The target is meiotic nuclear division protein 1 homolog.

Target sequence: MAKRKGLSLDDKRQKIMQIFAEKQEFFQLKEIEVLAKKEKGLNPMQVKDLVQSLVDDDMIDMEKVGISSYYWAFRSKLSAKKKLKLDTVKGNLKELEEKEKILKSRLESSKISREECEERDKISEEIEEKSLKVASIQKELEELKDSDPSLWEEREEEIKLALTAANRWTDNIFSLVSWCKSKFNMEEKSLNDAFGIPEDLDYVEN

Starting binder sequence: SFEKIKLVVKLRQYYIKALKRAKKSFKKMKEIQKRQEERGKKDEEDEKEKKELDEELKDNLEDMKMILEQGEEIYKKIQ

The two are predicted to dock like this:
Amino acid sequence: MAKRKGLSLDDKRQKIMQIFAEKQEFFQLKEIEVLAKKEKGLNPMQVKDLVQSLVDDDMIDMEKVGISSYYWAFRSKLSAKKKLKLDTVKGNLKELEEKEKILKSRLESSKISREECEERDKISEEIEEKSLKVASIQKELEELKDSDPSLWEEREEEIKLALTAANRWTDNIFSLVSWCKSKFNMEEKSLNDAFGIPEDLDYVEN
Amino acid sequence: SFEKIKLVVKLRQYYIKALKRAKKSFKKMKEIQKRQEERGKKDEEDEKEKKELDEELKDNLEDMKMILEQGEEIYKKIQ
């Protein structure tokens, strides 16, 4: 029998973040619920709390426009979290390198003094152990850094996300003009002139 | 209120300029990468130039972030 399958809370949160990363759009909650069920197999009843937890953790942003709430994810915020993790690993690496240097100095002092062979052997074992750990951390750092292709994808995604945001601004400007036109009974041309909107205002292309 | 809408338009225009600068920096970095692949090696001058371009790219992206946040705040106040 299938006894358990338990997606953890973190697993469910990651699946929602995948939706934001894959679609790179502003969503209403209902849209997220549909996509979460359809594409990630999540229970729609859980999505509201999952999304709220991501907003609380500053992983996605929410904005009220009228009676509607819209959700989106900035890749710059996600990249900043990744950079913080990288800096932490680099800090740990630096600390281990300093400890290795100290142990090597103690080993040389032990050799010079011709002190107890057992002590020298212990120091040599510590150096070897720390050296293996440094090598492991360096490998992990290289995998996290994951070279030029990973960096290029991040930059390309950041530019695409910024372009998407610019086009959302264009939509917002059109909405504001439409609202003002209706409310104040003004011509669109007059509003465009008043707001400094170019005649060829349009969506930004790649 | 009309002034707020005008400011949102201005912030969008600055955002577009920063985006264009970011894309230009990225394009130059790709050209350097392609040149390095054709030569089969990475020299120090090319790596320095790529790093400087990436720093410019990061600065433009961060500026876009701050401008976007300001524009969103102002857009809220209009509504």

Every structure and binding outcome described here comes from computational prediction, and none has been measured.

## Variant 1: R12Y, E72D

With R12Y and E72D, the design is expected to be a much stronger binder than the start. In helix 1, Y12 keeps arginine's contacts with target W169, I173 and L201 and its hydrogen bond to T170, losing one to the D202 backbone. An aromatic ring plausibly suits this largely nonpolar patch. In helix 2, position 72 leaves target W72 for a salt bridge with R168 and a hydrogen bond to W169. The whole binder also shifts, and neither change can be credited alone. This becomes the running best.

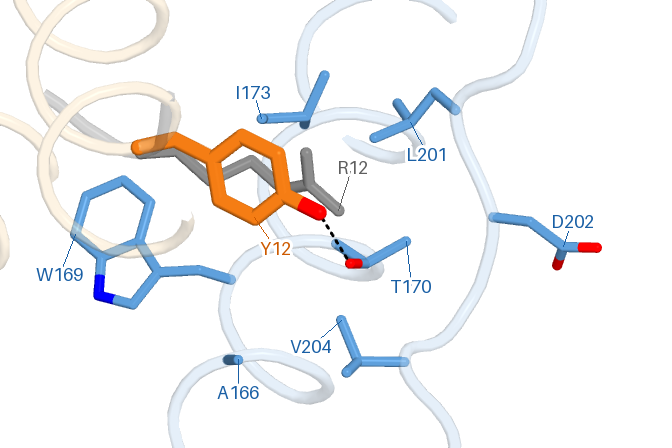
R12Y, with the old side chain in gray overlaid on the new pose, the new one in orange, and target residues including W169, T170 and I173 in blue. Each close-up shows one of several predicted models, with close polar atoms joined by dashes; a bond that most other predictions lack is treated as absent in the text.

## Variant 2: L7F, K58M, G71L

L7F, K58M and G71L leave predicted binding about level with the running best, and are not kept. F7 touches target E63 but loses leucine's contacts with V65 and Y70. M58 removes a positive charge beside target R155, along with a hydrogen bond to the D146 backbone. L71 rests against target W169, which glycine only grazed. Gains and losses may cancel.

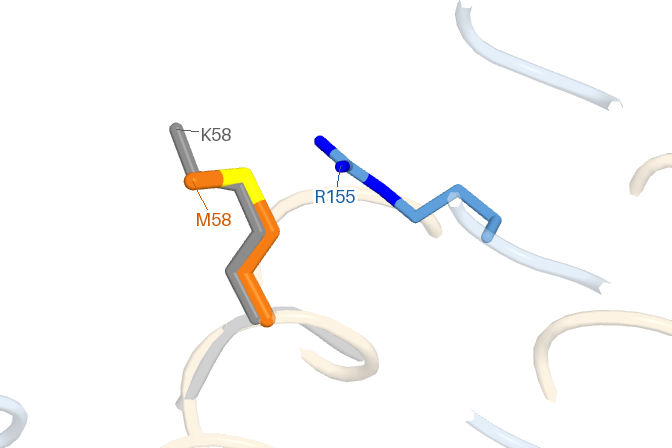
K58M beside target R155, with the old binder overlaid on the new pose.

## Variant 3: K58M, G71L

K58M and G71L alone are expected to give an equally strong binder, so the running best stands. Again M58 stays against target R155 without the bond to D146, and L71 reaches target W169. Comparison with variant 2 suggests that L7F makes little difference in this background.

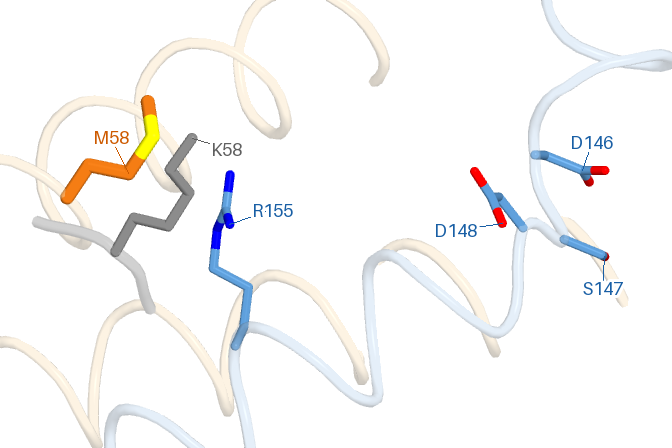
K58M with target D146, S147, D148 and R155.

## Variant 4: L11V, F26Y

The variant carrying L11V and F26Y is expected to be a much weaker binder and is dropped. The shorter V11 still touches target F26 but no longer reaches W72. Binder Y26 keeps phenylalanine's contacts with target W152, R155, E156 and I159, adding hydrogen bonds to E156 and the W152 backbone. The cost could lie in looser packing at 11 or in accommodating the hydroxyl at 26.

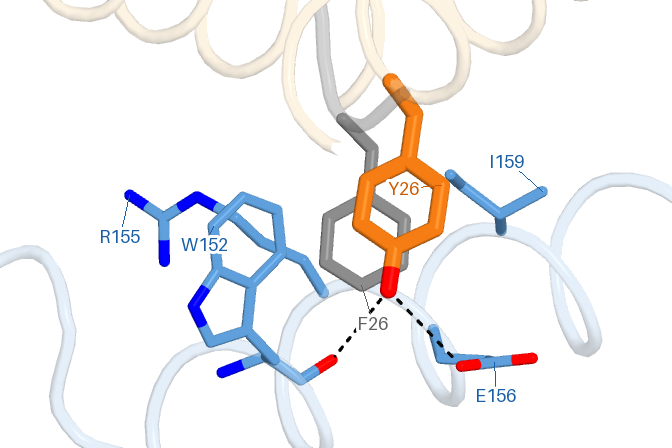
Binder F26Y among target W152, R155, E156 and I159.

## Variant 5: R21Q, L57Q

R21Q with L57Q yields what is expected to be a weaker binder, and neither is retained. Binder R21 only brushed target S76, and Q21 has no lasting contact. L57 lay against target R155 and I159, whereas Q57 keeps only R155. Losing nonpolar contact with the isoleucine seems the likelier cause.

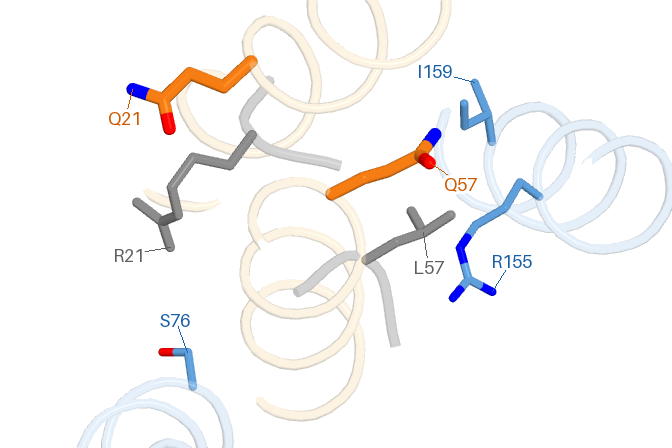
L57Q and R21Q with target S76, R155 and I159.

## Variant 6: V8I, V9E, Y15R

Combining V8I, V9E and Y15R is expected to make a much weaker binder, leaving the running best in place. I8 touches target W169 as valine did. E9 loses target F195 and puts a charge beside G196 and the nonpolar I197, probably a poor match. R15 trades tyrosine's contact with target A162 for W169, and its backbone hydrogen bond moves from A162 to A166. The individual costs cannot be separated.

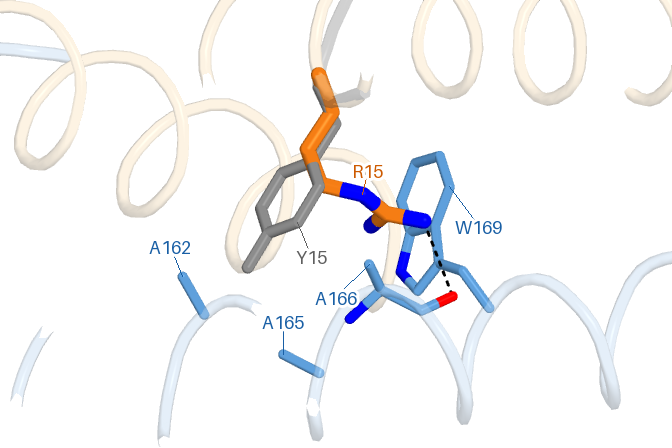
Y15R near target A162, A165, A166 and W169.

## Variant 7: E3F, V8S, D63V

After E3F, V8S and D63V, the design is expected to be a weaker binder and is set aside. Binder D63 sat against target F74 and R75, hydrogen bonding to the R75 and S76 backbone and the S76 side chain. Valine's side chain cannot make such bonds and disengages. F3 likewise loses glutamate's bond to the target G66 backbone. S8 replaces nonpolar contact with target W169 by a hydrogen bond, apparently without compensating.

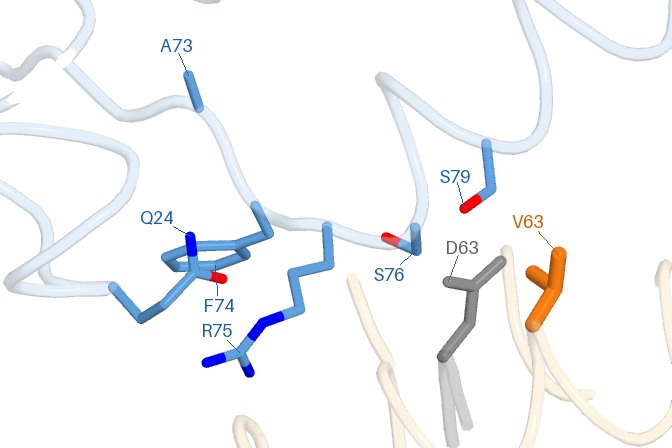
D63V with target F74, R75, S76 and S79.

## Variant 8: L7F, K30Q, G71L

With L7F, K30Q and G71L, the variant is expected to be a stronger binder and becomes the running best. F7 now keeps leucine's contacts with target E63, V65 and Y70 and adds the aromatic F26 and W72. L71 fills space beside target W169, although binder L68 loses contact with that ring and D72 loses its hydrogen bond to it. Q30 touches target W152 as lysine did.

Broader packing may explain the gain. However, variant 2 also carried F7 and L71, without benefit, so having Q30, retaining K58, or both appears to matter.

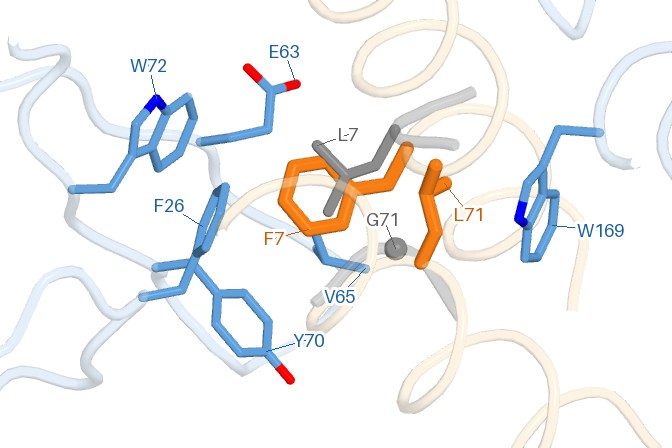
L7F and G71L with target F26, E63, V65, Y70, W72 and W169.

## Variant 9: F2S, M66K

F2S and M66K are expected to produce a weaker binder than the new running best, and are discarded. Binder F2 nestled among target F184, M186, L191 and F195, while serine only skims F195. K66 keeps target Q24 and forms a salt bridge with E25, but gives up methionine's contacts with target F26, W72 and F74. Both changes remove hydrophobic packing, which the salt bridge seemingly cannot replace.

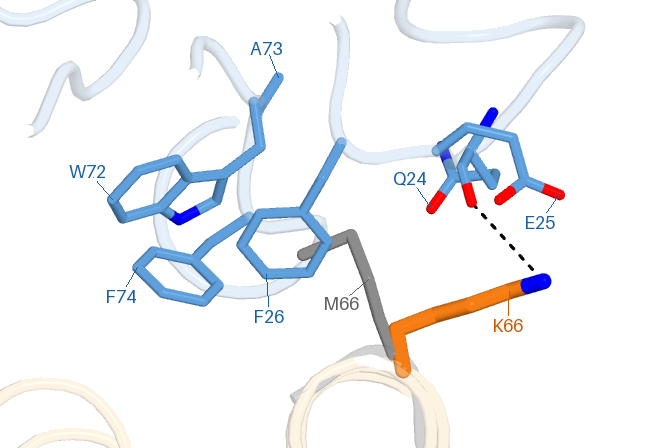
M66K among target Q24, E25, F26, W72 and F74.

## Variant 10: Y15E, A18H

Y15E plus A18H is expected to be neither a stronger nor a weaker binder, and the running best stays. E15 still touches target A166 but loses tyrosine's contact and backbone hydrogen bond with A162. H18 reaches target F74 and hydrogen bonds to S76, where alanine had no stable partner. The gain at 18 may offset a loss at 15, or both may matter little.

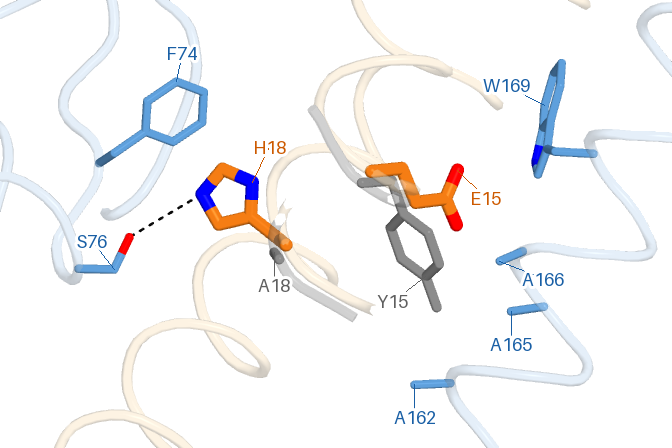
Y15E and A18H with target F74, S76, A162 and A166.

## Variant 11: Q33L, L61R, M66V

Together, Q33L, L61R and M66V are expected to give a weaker binder, so none is carried forward. L33 preserves contact with target W152. R61 adds a salt bridge to leucine's neighbor, target E158, but also approaches the positive R155. V66 loses target W72 and F74, and binder F7 also loses W72. As in variant 9, poorer coverage of these aromatic residues is a plausible cause.

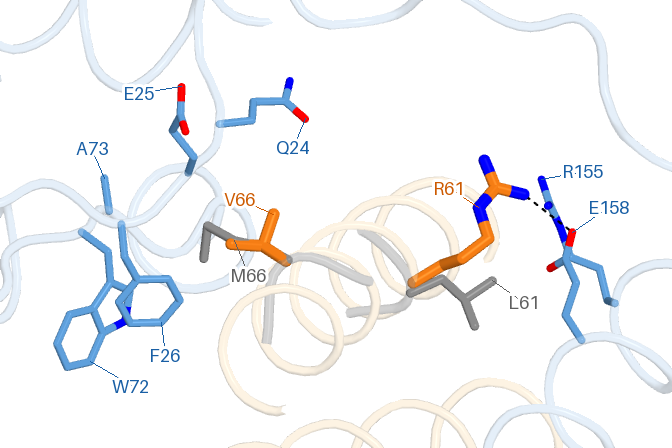
M66V and L61R with target Q24, E25, F26, W72, R155 and E158.

## Variant 12: E55L, D63Y, M66L

The design with E55L, D63Y and M66L is expected to be a much weaker binder and is not kept. Y63 lies against target W72 and F74 but lacks aspartate's hydrogen bonds to R75 and S76. L66 only grazes target Q24 and F26, suggesting that a branched side chain fits here less well than flexible methionine. Position 55 loses target K145. These simultaneous losses along helix 2 probably compound.

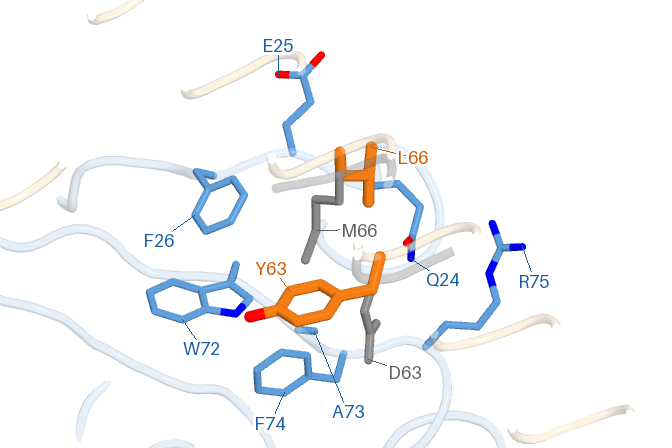
M66L and D63Y with target Q24, F26, W72, F74 and R75.

## Variant 13: E3D, K23Q, L68D

Predicted binding is essentially unchanged by E3D, K23Q and L68D, and the running best holds. D3 preserves the hydrogen bond to the target G66 backbone and adds contact with V65. Q23 loses lysine's bond to the target E205 backbone. Position 68 leaves target A165 for a hydrogen bond to W169 and a salt bridge with R168. Binder D72 meanwhile loses its own bridge to R168, so that pairing merely moves.

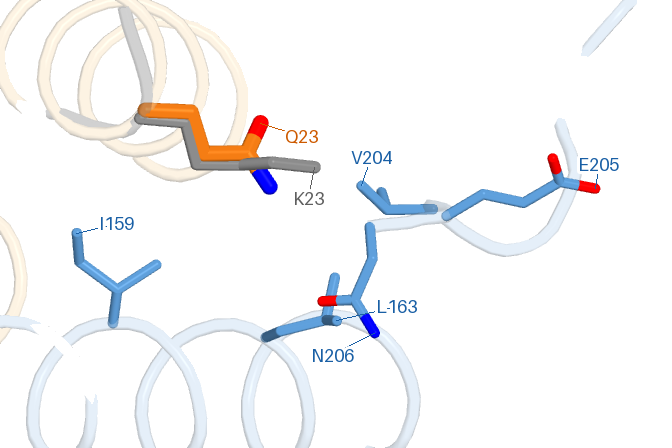
K23Q near target I159, L163, E205 and N206.

## Variant 14: K58M, L68D

Pairing K58M with L68D is expected to make a much weaker binder, and both are dropped. M58 remains against target R155, and D68 again engages target R168 and W169. Helix 1 loses contacts: F7 with target Y70, V8 with target W169, and K10 with target E63. Each change appeared earlier in a neutral variant, and their own contacts do not explain so large a decline.

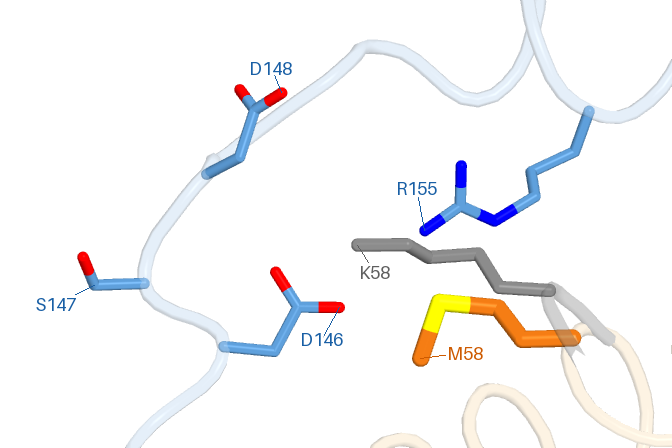
K58M alongside target D146, S147, D148 and R155.

## Variant 15: F7R, Y12M, D59Y

F7R, Y12M and D59Y result in what is expected to be a much weaker binder, so the running best remains. R7 keeps target V65 and Y70 but loses F26, E63 and W72. M12 stays by target W169 and I173 and reaches A166, but loses L201 and the hydrogen bond to T170. Y59 touches target R75, S76 and S79 without aspartate's bond to S79. Removing the helix 1 rings probably contributes, though no change is isolated.

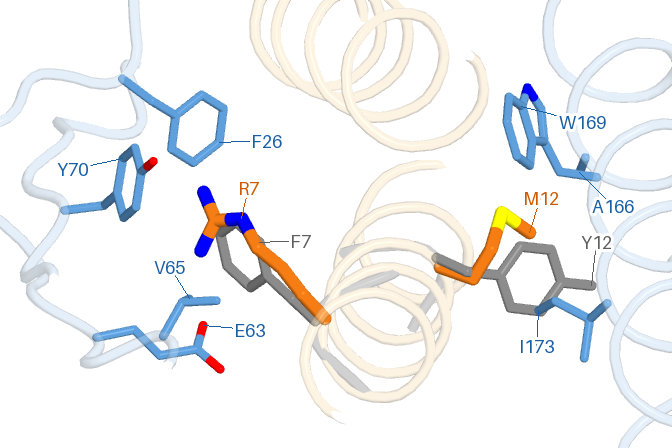
Y12M and F7R with target F26, E63, V65, Y70, W169 and I173.

## Variant 16: L68D, K77M

With L68D and K77M, the design is expected to be a weaker binder and is passed over. Binder K77 hardly reached target Y70, and M77 has no consistent contact. D68 again swaps target A165 for R168 and W169, while binder V8 loses W169. Since position 77 is peripheral, the aspartate is the likelier liability.

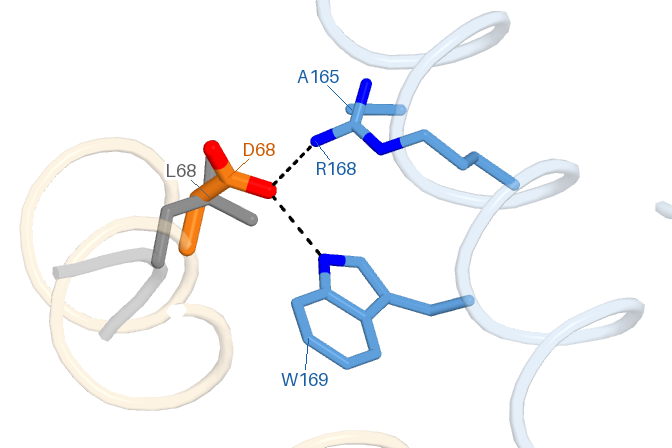
L68D with target A165, R168 and W169.

## Variant 17: V8I, L68D

V8I combined with L68D is expected to be a weaker binder, and neither change is adopted. I8 lacks valine's contact with target W169 and only brushes L176. D68 repeats its polar contacts with target R168 and W169. Position 8 loses W169 in every variant containing D68, suggesting that the aspartate disturbs packing there. The accompanying changes in variant 13 may have offset that cost.

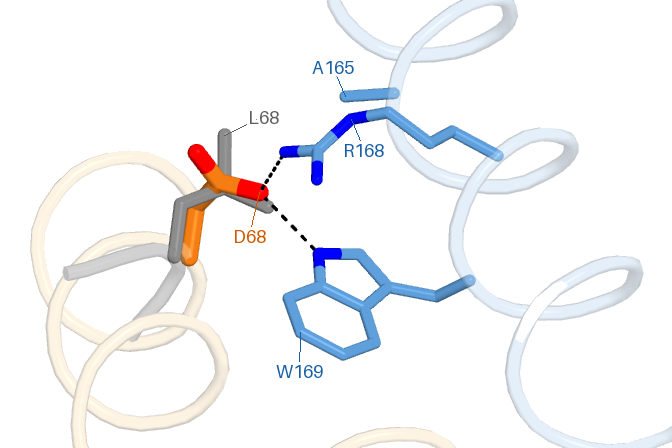
L68D beside target A165, R168 and W169.

## Variant 18: E3V, K23Y, L61W

E3V, K23Y and L61W are expected to give a binder about as strong as the running best, which is retained. V3 trades the hydrogen bond to target G66 for contact with V65, and Y23 trades the bond to target E205 for contact with I159. W61 extends beyond target E158 to L161 and A162, while binder L57 loses target I159. The added nonpolar contact may roughly balance these losses.

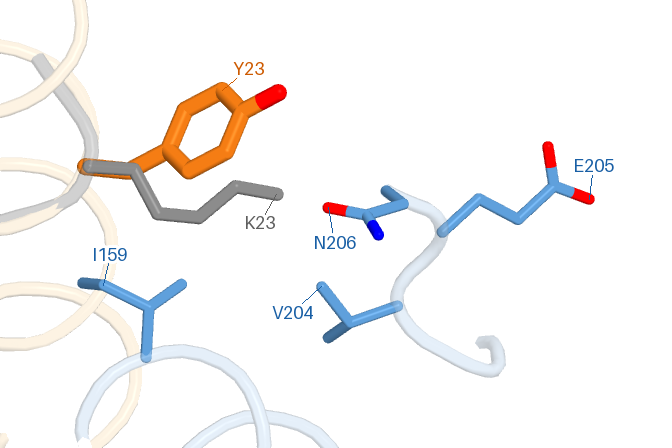
K23Y with target I159, V204, E205 and N206.

## The resulting design

Variant 8 is the best overall. It carries L7F, R12Y, K30Q, G71L and E72D and is expected to be a much stronger binder than the start, with a confidently predicted interface.

Final binder sequence: SFEKIKFVVKLYQYYIKALKRAKKSFKKMQEIQKRQEERGKKDEEDEKEKKELDEELKDNLEDMKMILEQLDEIYKKIQ

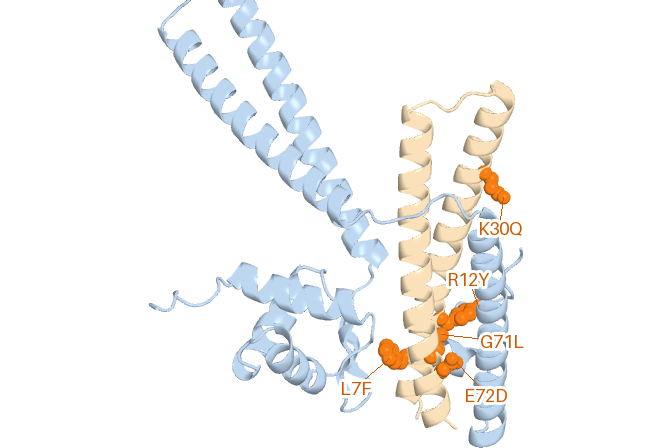
The final complex, with the target in pale blue, the binder in pale orange and side chains that differ from the start as orange spheres.

## What this target wants

The predictions favor a binder that covers both the target's helical surface from W152 to F195 and its aromatic patch around F26, W72 and F74. Because changes came in groups, preferences at single positions are inferences.

On binder helix 1, they favor F2 in the hydrophobic cluster around target F195, F7 against target F26 and W72, and nonpolar V8, V9 and L11. Y12 combines packing on the target's W169 face with a hydrogen bond to T170. Binder F26, with L57 from helix 2, covers target R155 and I159.

On helix 2, they favor D63 for hydrogen bonds to target R75 and S76, and flexible M66 for the aromatic patch. L68 and L71 supply nonpolar contact with target A165 and W169, while D72 pairs with target R168. Binder positions 3, 15, 18, 23 and 61 tolerate changes in some combinations.

The predictions disfavor variants that put polar or charged groups at binder positions 2, 7, 9 or 57, or that replace D63 or M66. D68 usually accompanies weaker predicted binding, and removing the charge at binder K58 shows no benefit. New hydrogen bonds and salt bridges seldom appear to repay lost hydrophobic packing.